Interviewer: The target is an amino-acid acetyltransferase from Burkholderiaceae, possibly one domain of it: MSTPTFRLARPDDFASIRALLAEEDLLVEDVAAENSSRFFVAVQDGSLLACAGLEPYGTDGLLRSVAVAKDARHNQFGRVLVDLIERDAGTIGVRRLYLLTTSAADYFLNLGYRIVERNAAPAALQSSAQFAALCPASATCMTKATA

The starting design is a 93-residue minibinder: MAELKLLERKEEGKVVKLVYELEIEGRTFILEGELKLEKDKKGEEVWVPRQEIAYDPEGNIIIEYPPGKVKKTEEELAEEQVADVERYIEAMR

Computed backbone of the complex, before any changes:
Amino acid sequence: MSTPTFRLARPDDFASIRALLAEEDLLVEDVAAENSSRFFVAVQDGSLLACAGLEPYGTDGLLRSVAVAKDARHNQFGRVLVDLIERDAGTIGVRRLYLLTTSAADYFLNLGYRIVERNAAPAALQSSAQFAALCPASATCMTKATA
Amino acid sequence: MAELKLLERKEEGKVVKLVYELEIEGRTFILEGELKLEKDKKGEEVWVPRQEIAYDPEGNIIIEYPPGKVKKTEEELAEEQVADVERYIEAMR
């Protein structure tokens, strides 16, 4: 058994990223290598075990598309990916992250995110595809300052 | 107790390469980090992360970090790399 690697996604990873997201009934419509989103992945023996995405909007960012394969959920791969994305956000000048979730609010509370009103998110985020069209209006909006 | 030891510091022109040995729980990890001198928006020279790679005791890459845009000191880079490896180890328990 090899050691998992955590890294930025490459163009060749995006088919696997979309497959993992689809297995988890998460949105795949705007997930492509050509988009501005920064995806991180956990890979072991050539298999993609987890992914998470970051969309920067100036000093704010959207954390999106966090998924962990069913066989890998008793590990903390999602936590590692979110921590790496928070650090990556800081290294590119993003100081606060937002996310929308329908089912994982408790998970993100445990990672230090706080619930906020969706209308309180910055205007640039409210115009994003996720806020404006793709995520249900019932999704919980959460936020965390990057370190 | 984590123990960090600088193995190599090489400065060539506008690039500084750092190699550390990190001992955690009897295990030895290798941390490679590079800083590149770039100009910020005001034209001032700042050091920004160019590459960060962590290796497990068997030499496998466990974490790769992409180039950054925000300045960091050599000490800040090292501290962040140590924290990444600590999180990795905790996740693998």

Where do the two meet?

Designer: The binder's fifth strand pairs with the target strand around T5 and F6. The following loop and the binder's helix reach a helical face of the target carrying D83, L84 and R87. These structures and all the outcomes are computed predictions, with no experiment to confirm them.

Interviewer: What does I63G, in the binder's fifth strand, do?

Designer: Predicted affinity falls sharply. The isoleucine only grazes target F6 and L84, yet with glycine the binder can no longer be placed reliably. Glycine removes a hydrophobic side chain and loosens the backbone, so it may destabilize the pairing strand.

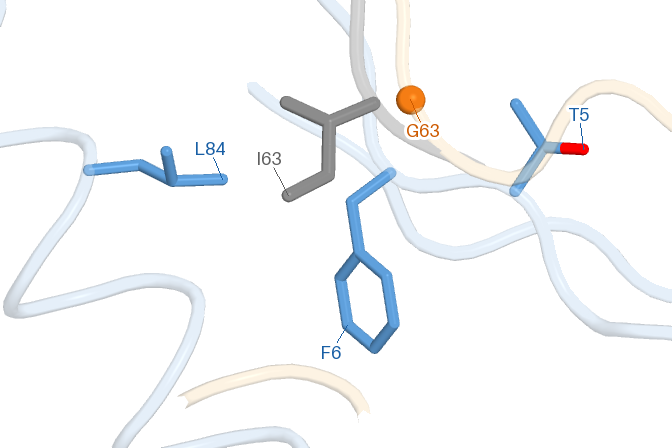
Binder edit I63G near target T5, F6 and L84, with the old side chain gray, the new one orange and target residues blue. Only one of the repeated predictions is pictured each time, with dashes for its possible hydrogen bonds; the description keeps to bonds found in a majority of the models.

Interviewer: And I61M, on the same strand?

Designer: It is predicted to be neutral, so the starting design remains the current lead. The backbone hydrogen bond to target T5 persists, as it can with either side chain. Methionine also rests against T5, to no evident advantage.

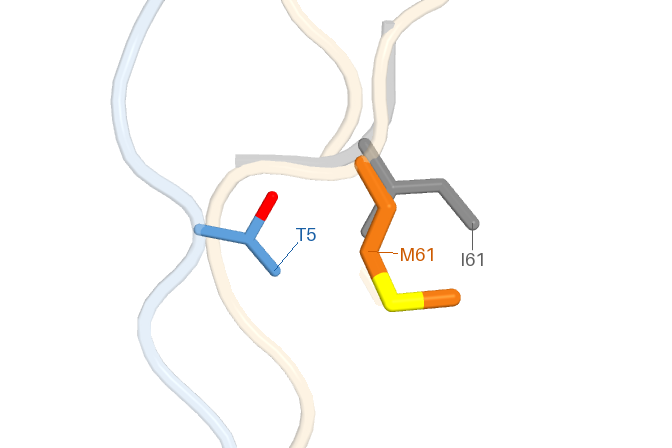
Binder edit I61M beside target T5.

Interviewer: How does Y65S fare in the loop after that strand?

Designer: It ranks about the same and is not kept. Tyrosine lies against target L84, R87 and D88 and hydrogen-bonds to the backbone of L84. The much smaller serine instead hydrogen-bonds to target R87, which may offset the loss of the ring.

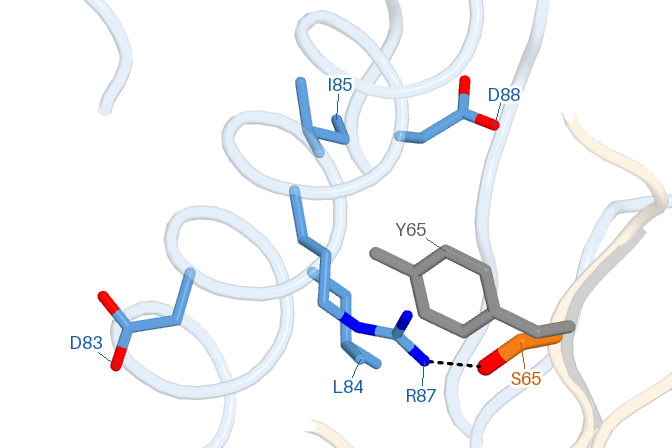
Binder edit Y65S with target L84, R87 and D88.

Interviewer: What about D56A, in the fourth strand?

Designer: That variant ranks worse. Aspartate hydrogen-bonds to target T3, whereas alanine has no polar group to offer and makes no lasting contact. Binder N60 picks up a bond to T3, apparently without compensating, and binder V70 loses touch with target I92.

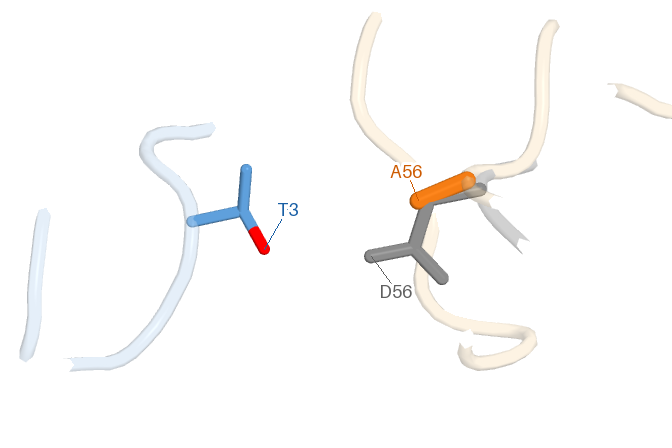
Binder edit D56A beside target T3.

Interviewer: Back in the loop, what happens with Y65E?

Designer: It is predicted to be deleterious. The tyrosine's contacts give way to an uncertain binding arrangement. Since serine is tolerated, losing the ring is unlikely to be the whole cause, and a negative charge near target D88 may be unwelcome.

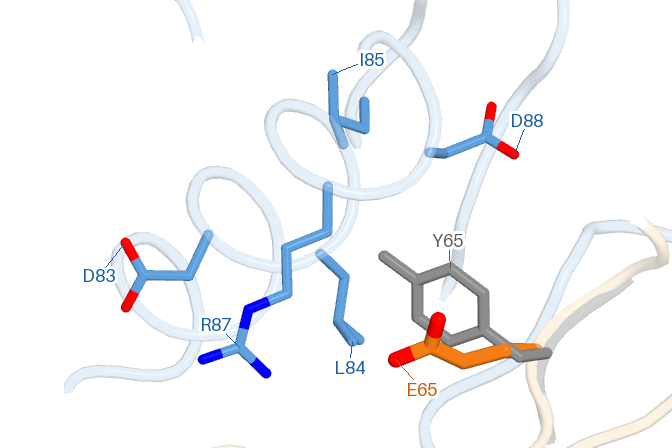
Binder edit Y65E with target D83, L84, R87 and D88.

Interviewer: What does Y88E do in the binder's helix?

Designer: Predicted affinity falls steeply. Tyrosine covers target T3, P4 and F6 and hydrogen-bonds to the backbone of P4. With glutamate, no dependable complex emerges. A charged carboxylate is probably a poor substitute for a ring against proline and phenylalanine.

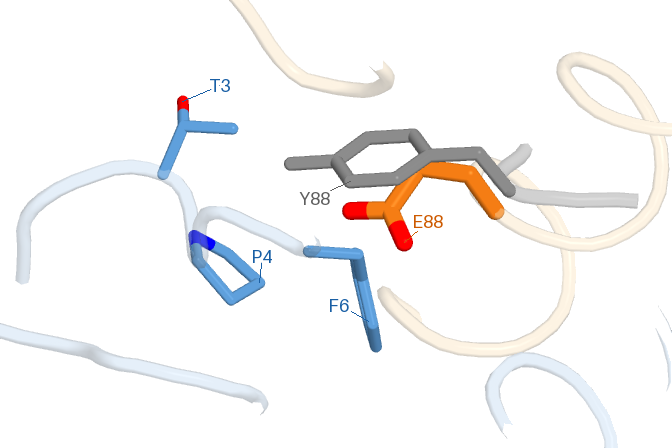
Binder edit Y88E with target T3, P4 and F6.

Interviewer: And A91L, a turn further along?

Designer: It ranks worse. Alanine sits against target Q76, while leucine meets target V80 instead. Leucine against valine is chemically reasonable, so the contacts don't readily explain the result, though the added bulk may fit awkwardly.

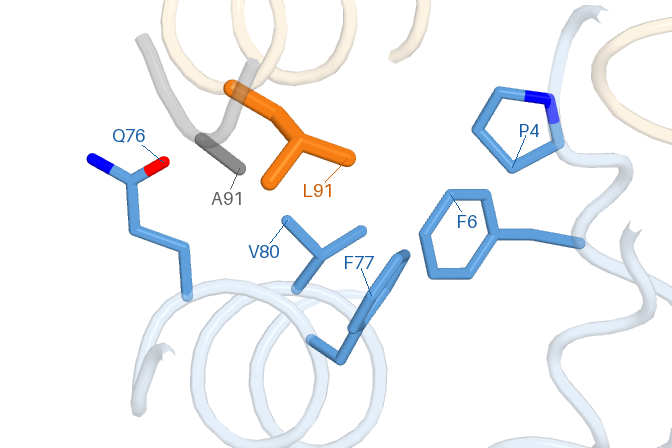
Binder edit A91L near target Q76, F77 and V80.

Interviewer: How about E80Q, earlier in the helix?

Designer: Predicted affinity is essentially unchanged, and the current lead stays. Glutamine still leans on target R87 but cannot form glutamate's salt bridge. Binder Y65 also loses its hydrogen bond to target L84 and its contact with D88. The charge may be dispensable because binder E52 and D84 also pair with that arginine.

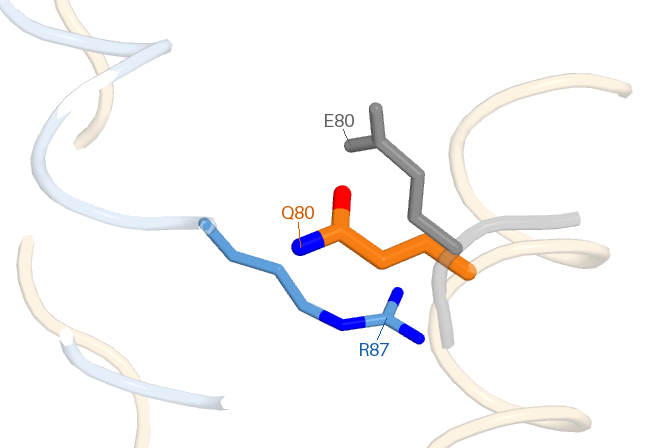
Binder edit E80Q beside target R87.

Interviewer: Returning to the fifth strand, what comes of I62Y?

Designer: The edit is predicted to be deleterious. Like isoleucine, tyrosine touches target T3 and pairs through its backbone with F6. However, binder D56 loses its hydrogen bond to T3, suggesting that the large ring disturbs its surroundings without adding anything.

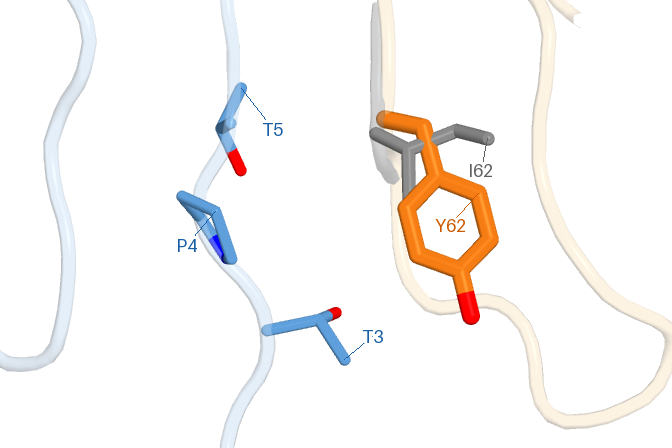
Binder edit I62Y with target T3, P4 and T5.

Interviewer: And I62R at the same position?

Designer: Predicted affinity rises sharply, and this variant becomes the current lead. The binder shifts on the target. Arginine lies along target T5 rather than T3, and its backbone now bonds to P4 as well as F6. Binder G59 gains a backbone hydrogen bond to target T3, while binder I61 and E64 settle against target F6 and T5, respectively.

The hydrogen bonds from binder D56, I61 and Y65 to target T3, T5 and L84 disappear. The new arginine forms no salt bridge with the target, so the gain plausibly comes from the new seating and extended strand pairing.

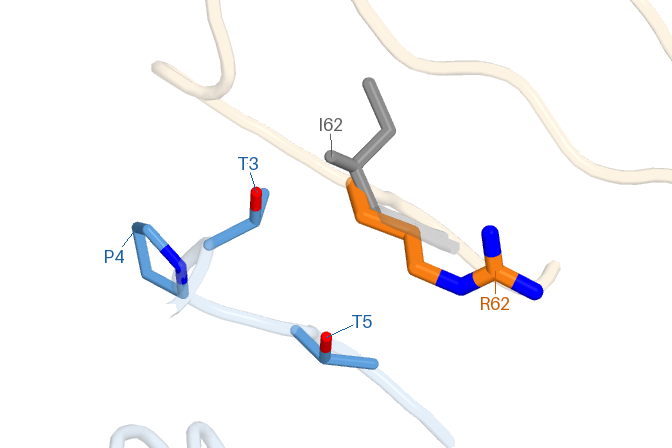
Binder edit I62R with target T3, P4 and T5.

Interviewer: With R62 in place, what does Y65F do?

Designer: It ranks worse than the current lead. Phenylalanine touches target L84 and R87 just as tyrosine does, and binder I61 and A91 even gain contacts with target P4 and R79. The missing hydroxyl may matter, but it has no hydrogen bond to the target in this lead, so the contacts leave the cause open.

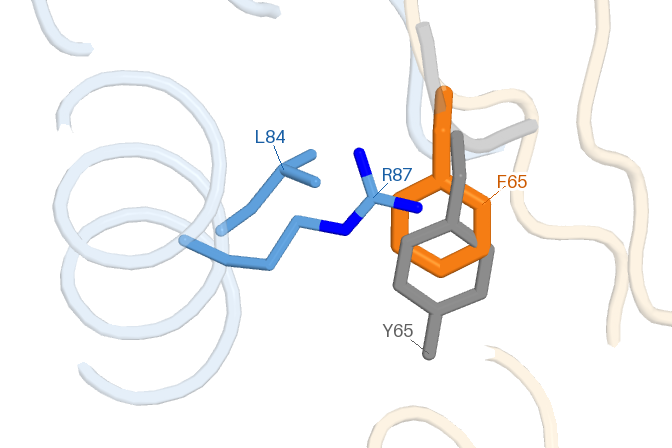
Binder edit Y65F with target L84 and R87.

Interviewer: What happens with R62M, in the pairing strand?

Designer: It is predicted to be strongly deleterious. Methionine keeps the backbone bond to target F6 but loses the one to P4, along with the T5 contact. The binder shifts, regaining the starting hydrogen bonds of its D56 and I61 and giving up the newer contacts of G59, I61 and E64. A long, flexible side chain alone seems unable to hold the seating that arginine supports.

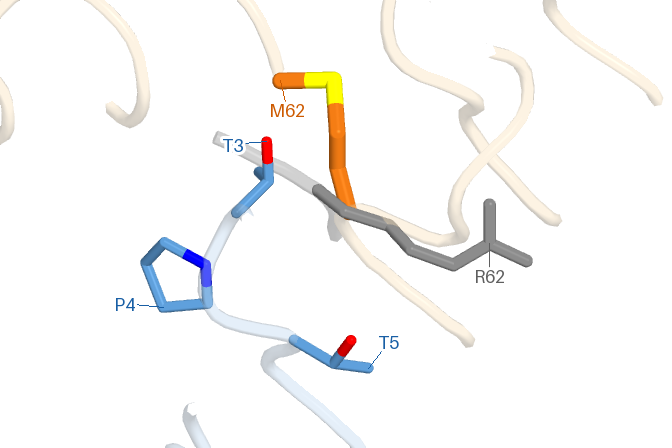
Binder edit R62M with target T3, P4 and T5.

Interviewer: How does the loop respond to Y65W?

Designer: Predicted affinity falls. Tryptophan retains contact with target L84 and R87, but neighboring binder P66 loses its backbone hydrogen bond to that arginine. The larger ring may displace the loop. Tryptophan also lacks the hydroxyl shared by tyrosine and serine, although serine's result comes from the starting design.

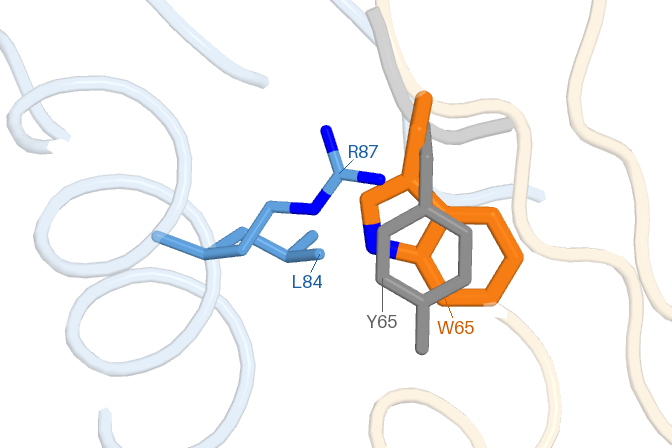
Binder edit Y65W with target L84 and R87.

Interviewer: The binder has its own R87, in the helix. What does R87Y do?

Designer: That variant ranks far worse. The binder's arginine forms a salt bridge with target D83, despite lying against the like-charged target R87. Tyrosine scarcely reaches D83. Binder E64, P66 and M92 also lose contacts with target R7, R87 and V80, respectively, though binder A91 gains one with target R79. The lost charge pairing and the wider loosening may both contribute.

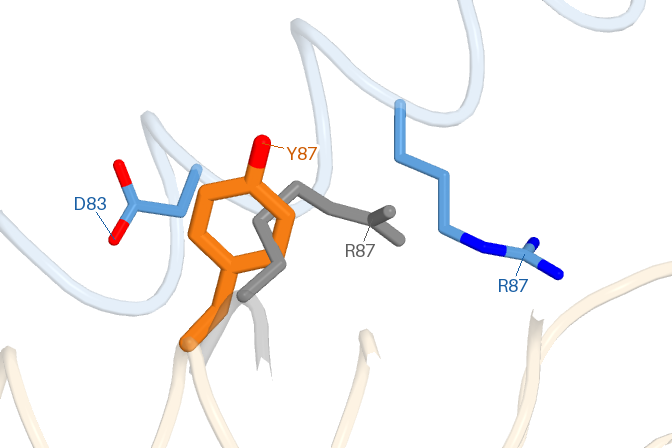
Binder edit R87Y with target D83 and R87.

Interviewer: And D84N, in the same helix?

Designer: It is predicted to be beneficial and joins I62R in the current lead. Aspartate's salt bridge with target R87 becomes a hydrogen bond from asparagine, and binder P66 gains contact with target L8. With binder E52 and E80 nearby, a neutral amide may satisfy the arginine while easing the crowding of negative charges.

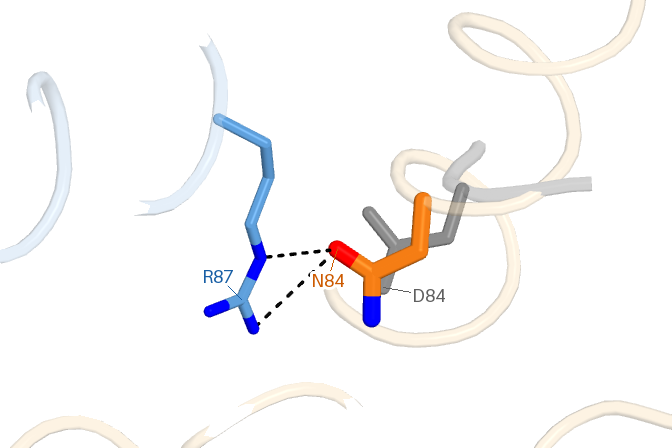
Binder edit D84N beside target R87.

Interviewer: What does R62T do on that background?

Designer: Predicted affinity falls a long way. Threonine keeps the backbone pairing with target F6 but loses the P4 bond and the T5 contact. The binder shifts, restoring the early hydrogen bonds of its D56 and I61, while binder G59 leaves target T3, I61 leaves F6, and E52 loses its salt bridge with target R87. Threonine generally suits strands, but that is apparently not enough here.

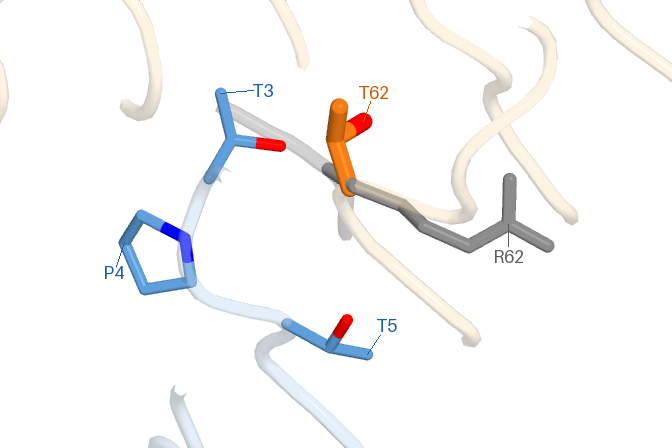
Binder edit R62T with target T3, P4 and T5.

Interviewer: Which design ranks best overall?

Designer: I62R/D84N, which ranks far better than the start and has a confidently predicted interface: MAELKLLERKEEGKVVKLVYELEIEGRTFILEGELKLEKDKKGEEVWVPRQEIAYDPEGNIRIEYPPGKVKKTEEELAEEQVANVERYIEAMR

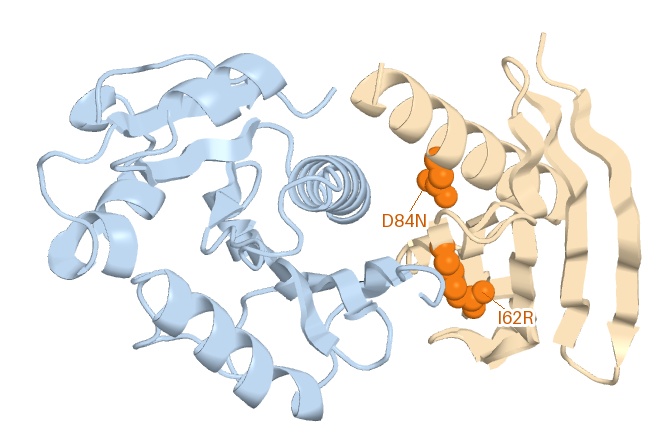
The whole final complex, with the target pale blue, the binder pale orange and the side chains changed by I62R/D84N as orange spheres.

Interviewer: So what does this target want from a binder?

Designer: The predictions favor a strand that pairs with the backbone of target P4 and F6, with arginine at binder position 62 rather than isoleucine, tyrosine, methionine or threonine. On either side, binder I61 and I63 cover the hydrophobic target residues F6, V80 and L84. In the loop, they prefer tyrosine at 65 to the other aromatics tried, with P66 against target L8 and F40.

Around target R87, they favor polar partners without excess negative charge: binder E52 and E80 supply salt bridges, though the charge at 80 looks dispensable in the starting design, and asparagine outranks aspartate at 84. The binder's helix does best keeping Y88, which ends up against target V80, and R87, even though its salt bridge to target D83 is absent from the final model.

Judged on the starting design, the choices the predictions advise against are glycine at 63, glutamate at 65 or 88, alanine at 56 and leucine at 91.